A tyrosine on one of the target's helices marked this site, with hydrophobic residues nearby and charged ones toward the edges. The target was an Hsp70 family protein from Actinomycetota, possibly a single domain of it, and the binder was a nanobody.

Target sequence: MSDRAYHLGIDLGTTFTACGLARDGRAEVVTLGVRTAAVPTVAHRLAGGAFLGGEAAENRAVSEPARVAREFKRRLGDPTPLLLGGQPVDPTRLYAEVLGWVVDHARTTEGQGPELVAVTHPAT

Starting nanobody: QVQLVESGGGLVQAGGSLRLSCAASGFTFPPIVLAWYRQAPGKEREWVAAIIIGIGATKYADSVKGRFTISRDNAKNTVYLQMNSLKPEDTAVYYCYVLANRQYWGQGTQVTVSA

Here is the predicted structure of the unmutated complex.
């Protein structure tokens, strides 16, 4: 039996990503990391072409630094691709991949997907 | 309950064109990302094109730039991929992807480009 519906707000920042949910007029912080509310805004390109986000991606930076991207939000609108494991990847794609990761994480943690997702756009 | 149904695939000669459609049924959540991926046998799934709705960005993989166009029809809840100047290396199963309340994938439509 599904619990109650919620709205998800995502703050995908240049350095850190955080999100919260709203349910029954109350806001809660979503724990995106291990016991942490925020995680680094990083994406790790797996050998199969999928992307890993959050602390798992940051942990991969030690062993596979050439496959981890950072600060790609600052590059939205920049046509220059990033090289991840020798493969060009558009920063806009990385932004979308991290959004997907956050939504999937929230869905898994809450047992159901949000009814609405809002993405915060700080002025840059 | 949400289903993504791709159509418009088939066999076409090199240099030809195809238009893929992805109809979303049962869709009640506003999308934030619309995309097409493809996968050839023995290869990893490859990103092709995307629309990031919140920022109004439309982007393409380098291998398809200038030949493919992603678009949407909000009234019909349909995403399109217009594929022109097709090459044999475009042969793959093409998948529709939507990010909304979760990640949704279609079942795929085969595109085969003969020399």

Nothing was tested at the bench: structures and binding effects alike were computed. Numbering runs sequentially along each chain, without an antibody scheme.

At the start, the nanobody's CDR2 loop lay against that tyrosine, target Tyr95, while CDR1 reached the strand around target Leu116 and CDR3 met the helix around target Gly100. Each step mutated the baseline, the best nanobody so far.

## Step 1: Positions 34, 53 and 55

We begin with leucine 34 to proline, isoleucine 53 to threonine and isoleucine 55 to leucine, whose predicted effect was much weaker binding. Only Ile55 had made steady contacts, with target Leu76 and His121, and the variant could not be placed reliably. Proline may have disturbed the nanobody's fold, but no mutation was tested alone.

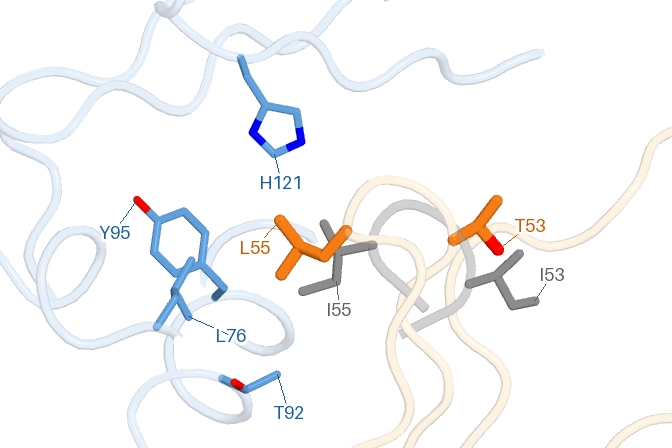
Isoleucine 55 to leucine and isoleucine 53 to threonine near target Leu76, Tyr95 and His121, with old side chains gray, new ones orange and target residues blue. In every panel, a dashed line is a polar contact in that particular model; some don't hold up in repeat predictions, and the text doesn't count them.

## Step 2: Position 30

The computed call for proline 30 to isoleucine was a gain in binding. Both side chains rested on target Leu116, so the contacts did not explain it. Isoleucine may have fitted that leucine better, or freed the CDR1 backbone. Ile30 joined the baseline.

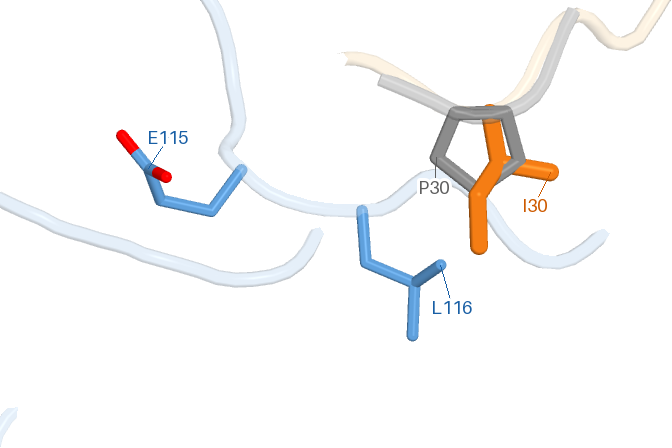
Proline 30 to isoleucine beside target Glu115 and Leu116.

## Step 3: Position 29

Phenylalanine 29 to arginine appeared highly detrimental to predicted binding. The ring had lain against target Glu115. You might expect arginine to pair with that acid, but no convincing complex formed, suggesting that the ring's packing or its shaping of CDR1 mattered more.

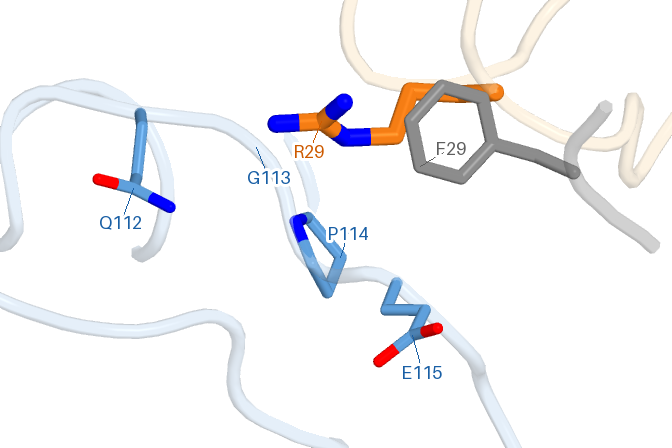
Phenylalanine 29 to arginine near target Pro114 and Glu115.

## Step 4: Position 55

Changing isoleucine 55 to asparagine hurt predicted binding badly. In this baseline, isoleucine touched target Tyr95 and His121, whereas the variant had no dependable placement. A polar amide was probably a poor substitute for hydrocarbon against those rings.

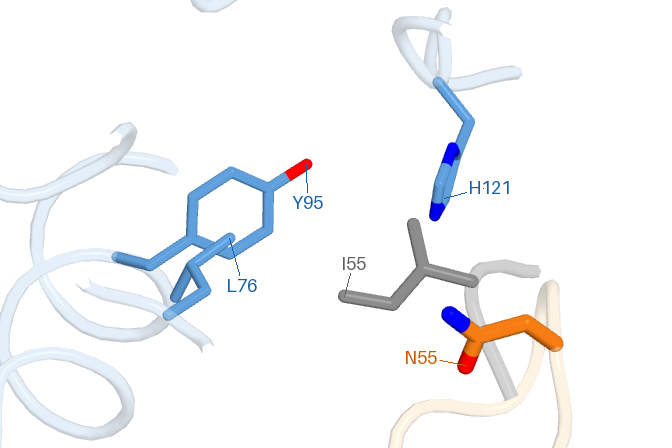
Isoleucine 55 to asparagine, laid onto the earlier design's pose, near target Leu76, Tyr95 and His121.

## Step 5: Positions 54, 59 and 103

The predicted effect of glycine 54 to alanine, lysine 59 to arginine and glutamine 103 to arginine was stronger binding. Glycine had only grazed target His121, while alanine's methyl reached target Val119. Arg59 traded a hydrogen bond to the target's Leu76 backbone for one to Thr92, and also touched Asp90.

Where glutamine had hydrogen-bonded to target Asp104, Arg103 formed salt bridges with both Asp104 and Glu97. Nanobody Ile32 and Ile55 also picked up target Leu99 and Leu76, respectively. Charge pairing and extra packing could both have contributed, and all three mutations entered the baseline.

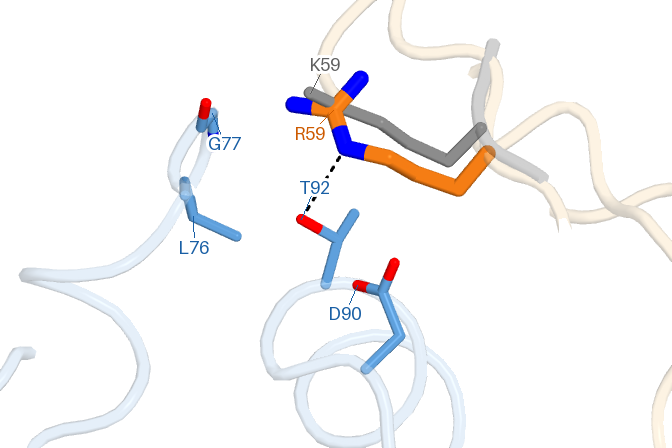
Lysine 59 to arginine among target Leu76, Asp90 and Thr92.

## Step 6: Positions 29, 55 and 101

For phenylalanine 29 to tryptophan, isoleucine 55 to leucine and asparagine 101 to histidine, the computed call was a loss. Trp29 kept target Glu115, and His101 kept target Gly113 and Pro114. Leu55 held target Tyr95 but exchanged Leu76 for His121, while nanobody Ile52 slid from target Tyr95 to Ala96. Poorer CDR2 packing was one possible cause.

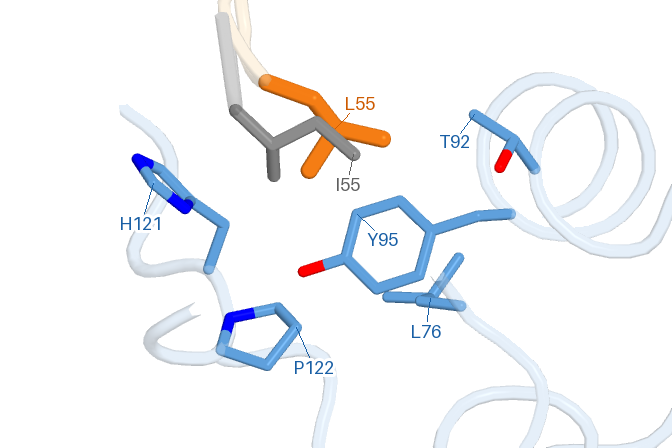
Isoleucine 55 to leucine near target Leu76, Tyr95 and His121.

## Step 7: Positions 55, 59 and 100

Isoleucine 55 to proline, arginine 59 to asparagine and alanine 100 to isoleucine together appeared detrimental to modelled binding. Pro55 added target His121 to its neighbours, Asn59 hydrogen-bonded to target Asp90 instead of Thr92, and position 100 stayed marginal. Nanobody Ala54 lost target Val119, which may have outweighed the new contacts.

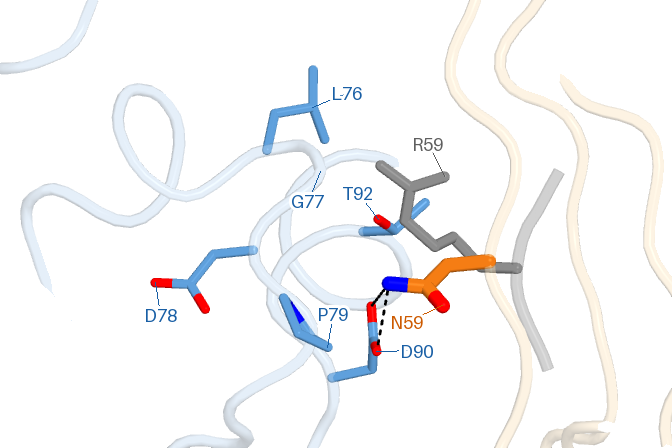
Arginine 59 to asparagine near target Asp90 and Thr92.

## Step 8: Position 57

The change from alanine 57 to tyrosine was neutral for predicted binding. Alanine had just brushed target Thr92. Tyrosine reached target Leu76, but nanobody Arg59 lost its hydrogen bond to Thr92, perhaps offsetting the benefit. The baseline kept alanine.

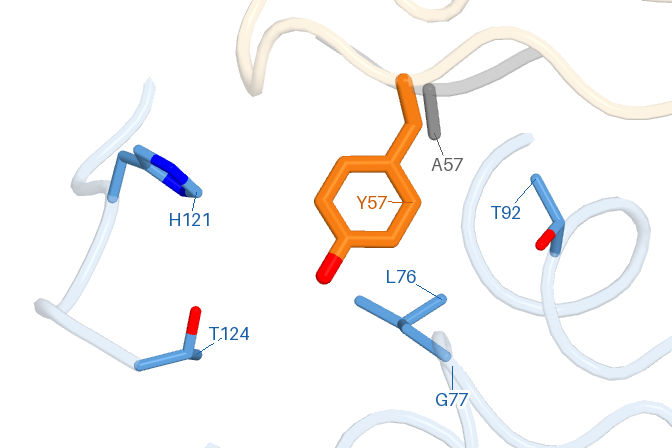
Alanine 57 to tyrosine near target Leu76 and Thr92.

## Step 9: Position 59

With arginine 59 to phenylalanine, predicted binding was neither stronger nor weaker. The ring gave up target Asp90 and the hydrogen bond to Thr92, lying instead across Leu76, Gly77 and Thr92. Elsewhere, nanobody Tyr37 lost its hydrogen bond to target Glu97. New packing apparently compensated, but the baseline stood.

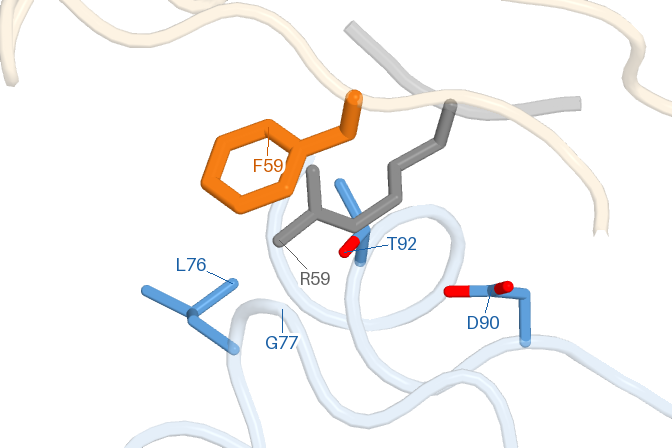
Arginine 59 to phenylalanine among target Leu76, Gly77, Asp90 and Thr92.

## Step 10: Positions 54, 59 and 99

The computed call for alanine 54 to arginine, arginine 59 to glutamate and leucine 99 to isoleucine was a large loss. Arg54 still met target Val119, bringing charge to a hydrophobic partner. Glu59 retained only its packing against target Thr92. Nanobody Ile99 kept target Gly100 but lost target Leu99 and Val103. Any of these could have contributed.

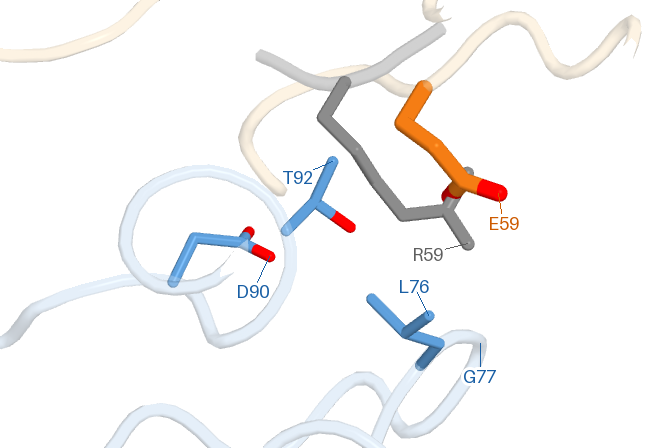
Arginine 59 to glutamate near target Asp90 and Thr92.

## Step 11: Positions 30, 32 and 101

Isoleucine 30 to proline, isoleucine 32 to aspartate and asparagine 101 to threonine appeared very damaging to predicted binding. No trustworthy arrangement emerged. The reversal at position 30 undid an earlier gain, and Asn101 had touched target Gly113 and Pro114. Aspartate was a further suspect, since it put charge where Ile32 had met target Leu99 and Val117.

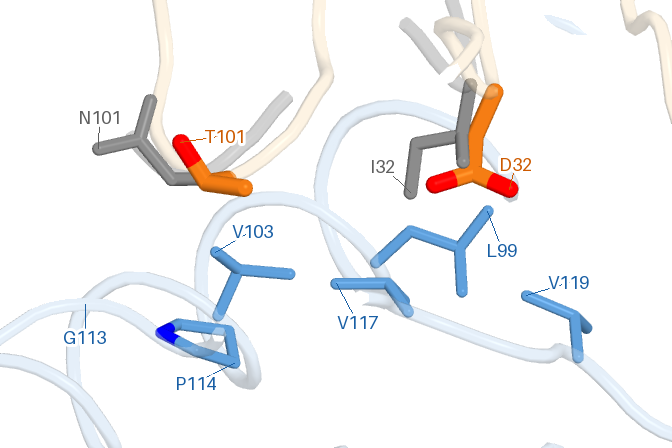
Asparagine 101 to threonine and isoleucine 32 to aspartate near target Leu99, Gly113, Pro114 and Val117.

## Step 12: Positions 57, 59 and 100

Combining alanine 57 to tyrosine, arginine 59 to glutamine and alanine 100 to tryptophan was neutral for modelled binding. Tyr57 touched target Leu76 and hydrogen-bonded to the Gly77 backbone, while Gln59 merely rested on target Thr92. Even tryptophan only skimmed the target from position 100. Gains and losses seemed to cancel, and nothing was carried forward.

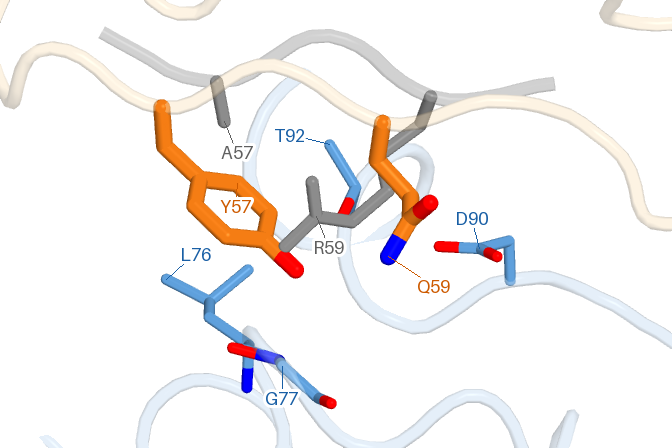
Arginine 59 to glutamine and alanine 57 to tyrosine near target Leu76, Gly77 and Thr92.

## Step 13: Position 59

The expected effect of arginine 59 to glutamate alone was weaker binding. It lost the hydrogen bond to target Thr92 and put negative charge beside target Asp90. Since phenylalanine had been tolerated here, repulsion was a better explanation than the missing arginine. The larger drop in step 10 suggested an additional cost at position 54 or 99.

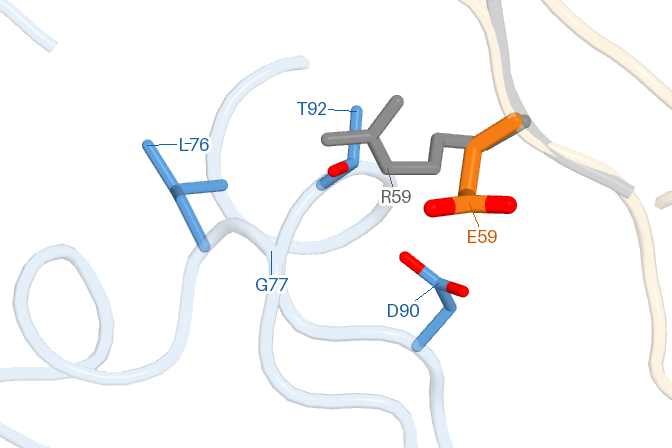
Arginine 59 to glutamate beside target Asp90 and Thr92.

## Step 14: Positions 29, 33 and 100

For phenylalanine 29 to tyrosine, valine 33 to phenylalanine and alanine 100 to valine, the predicted call was a heavy loss. The variant found no credible position on the target. Val33 had sat against the helix at target Ala96, where a ring may not have fitted, though the other mutations could not be excluded.

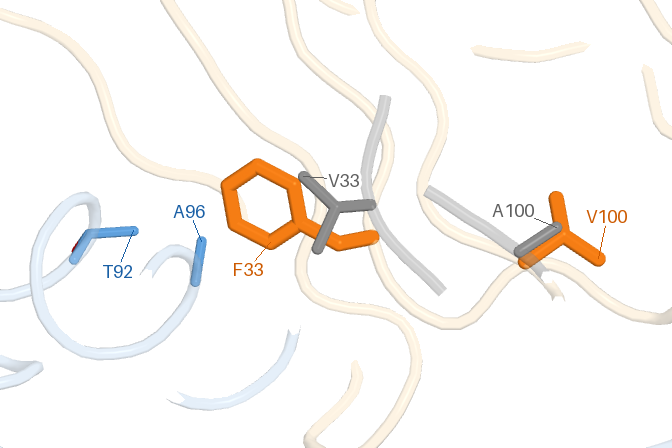
Valine 33 to phenylalanine and alanine 100 to valine, with target Thr92 and Ala96.

## Step 15: Positions 29, 102 and 103

Phenylalanine 29 to serine, arginine 102 to lysine and arginine 103 to tyrosine appeared severely detrimental to predicted binding. How this variant would sit remained uncertain. Serine removed the ring beside target Glu115, and tyrosine could not reproduce the salt bridges to target Glu97 and Asp104. Lysine preserved a positive charge that had lain close to target Arg107.

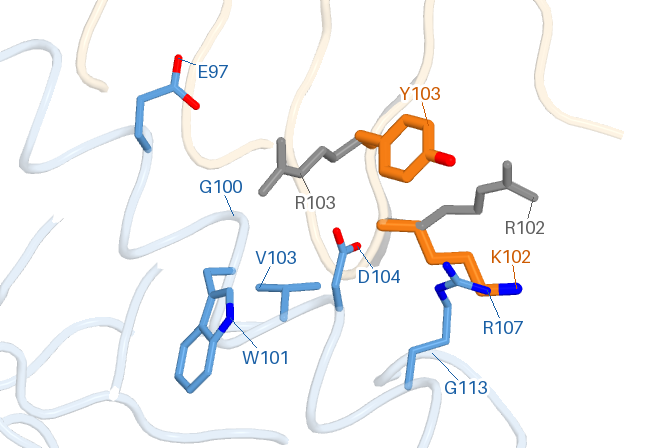
Arginine 103 to tyrosine and arginine 102 to lysine, laid onto the earlier design's pose, near target Glu97, Asp104 and Arg107.

## Step 16: Position 33

Changing valine 33 to arginine hurt modelled binding greatly. Valine had fitted against target Ala96, and with arginine no reliable complex was found. Although target Glu97 was nearby, the space probably could not take a long, charged side chain.

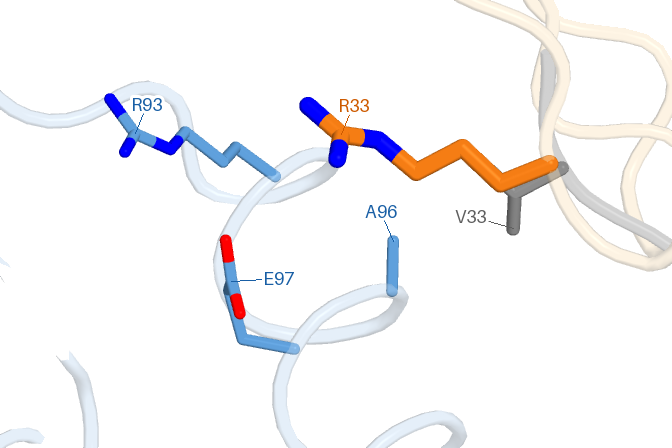
Valine 33 to arginine near target Arg93, Ala96 and Glu97.

## Step 17: Position 57

The predicted effect of alanine 57 to leucine was stronger binding. Where alanine had hardly reached target Thr92, leucine lay against both Thr92 and Leu76. Nanobody Arg59 lost its hydrogen bond to Thr92, as it had with Tyr57. Leucine may have done better by engaging both target residues, where tyrosine missed Thr92. Leu57 joined the baseline.

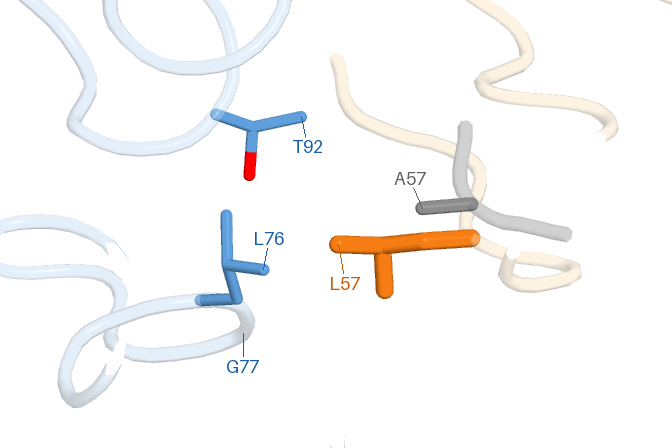
Alanine 57 to leucine beside target Leu76 and Thr92.

## Step 18: Positions 54, 57 and 59

The computed call for alanine 54 to valine, leucine 57 to alanine and arginine 59 to lysine was a loss. Val54 still touched target Val119, but Ala57 made no lasting contact. In this baseline, Arg59 had a salt bridge with target Asp90 and a hydrogen bond to the Asp78 backbone, and lysine kept neither. Removing Leu57 probably explained at least part of the decline.

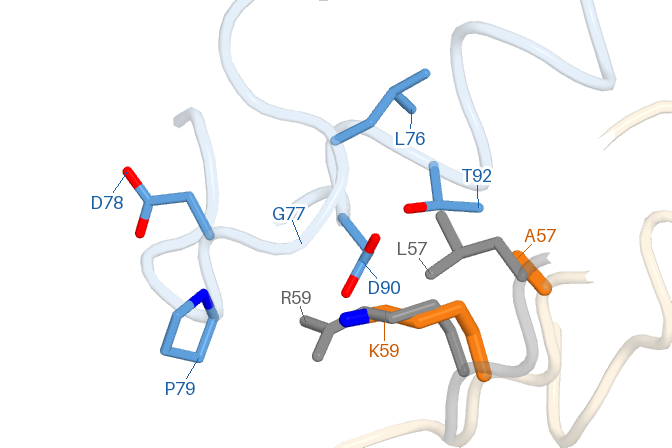
Arginine 59 to lysine and leucine 57 to alanine near target Leu76, Asp78, Asp90 and Thr92.

## Step 19: Positions 33, 54 and 103

Valine 33 to methionine, alanine 54 to tryptophan and arginine 103 to threonine appeared strongly detrimental to predicted binding. The variant never settled convincingly on the target. Larger side chains may have crowded target Ala96 and Val119, while threonine could not pair charges with target Glu97 and Asp104.

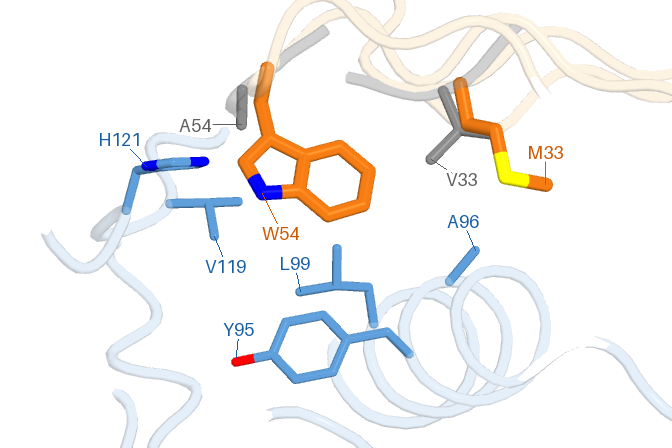
Alanine 54 to tryptophan and valine 33 to methionine near target Tyr95, Ala96 and Val119.

## What the target wanted

The best design came from step 17 and carried the mutations Ile30, Ala54, Leu57, Arg59 and Arg103. It was predicted to bind far better than the start, with moderate confidence in its interface.

Final nanobody: QVQLVESGGGLVQAGGSLRLSCAASGFTFIPIVLAWYRQAPGKEREWVAAIIIAIGLTRYADSVKGRFTISRDNAKNTVYLQMNSLKPEDTAVYYCYVLANRRYWGQGTQVTVSA

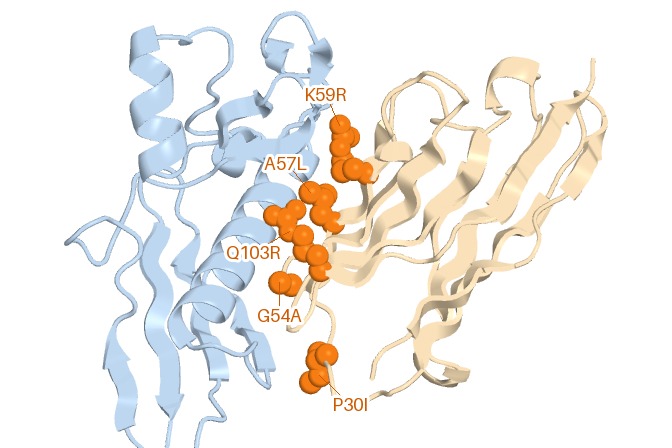
The final complex, with the target pale blue, the nanobody pale orange and side chains differing from the start as orange spheres.

The predictions favored well-fitted hydrophobic side chains: nanobody Ile30 on target Leu116, Val33 on Ala96, Ile55 on Tyr95, and Leu57 across Leu76 and Thr92. Nanobody Phe29 seemed worth keeping, although it made no steady contact in the final complex. Nanobody Ile32, Ala54 and Leu99 covered the target's Leu99, Val103, Val117 and Val119, but were changed only in combinations.

Near the target's acids, the predictions favored nanobody Arg103 between Glu97 and Asp104, also never tested alone, and Arg59 beside Asp90, where phenylalanine had done about as well. They argued against arginine at nanobody positions 29 and 33, a polar amide at 55, an acid at 59 and, less certainly, bulk at 33 and 54.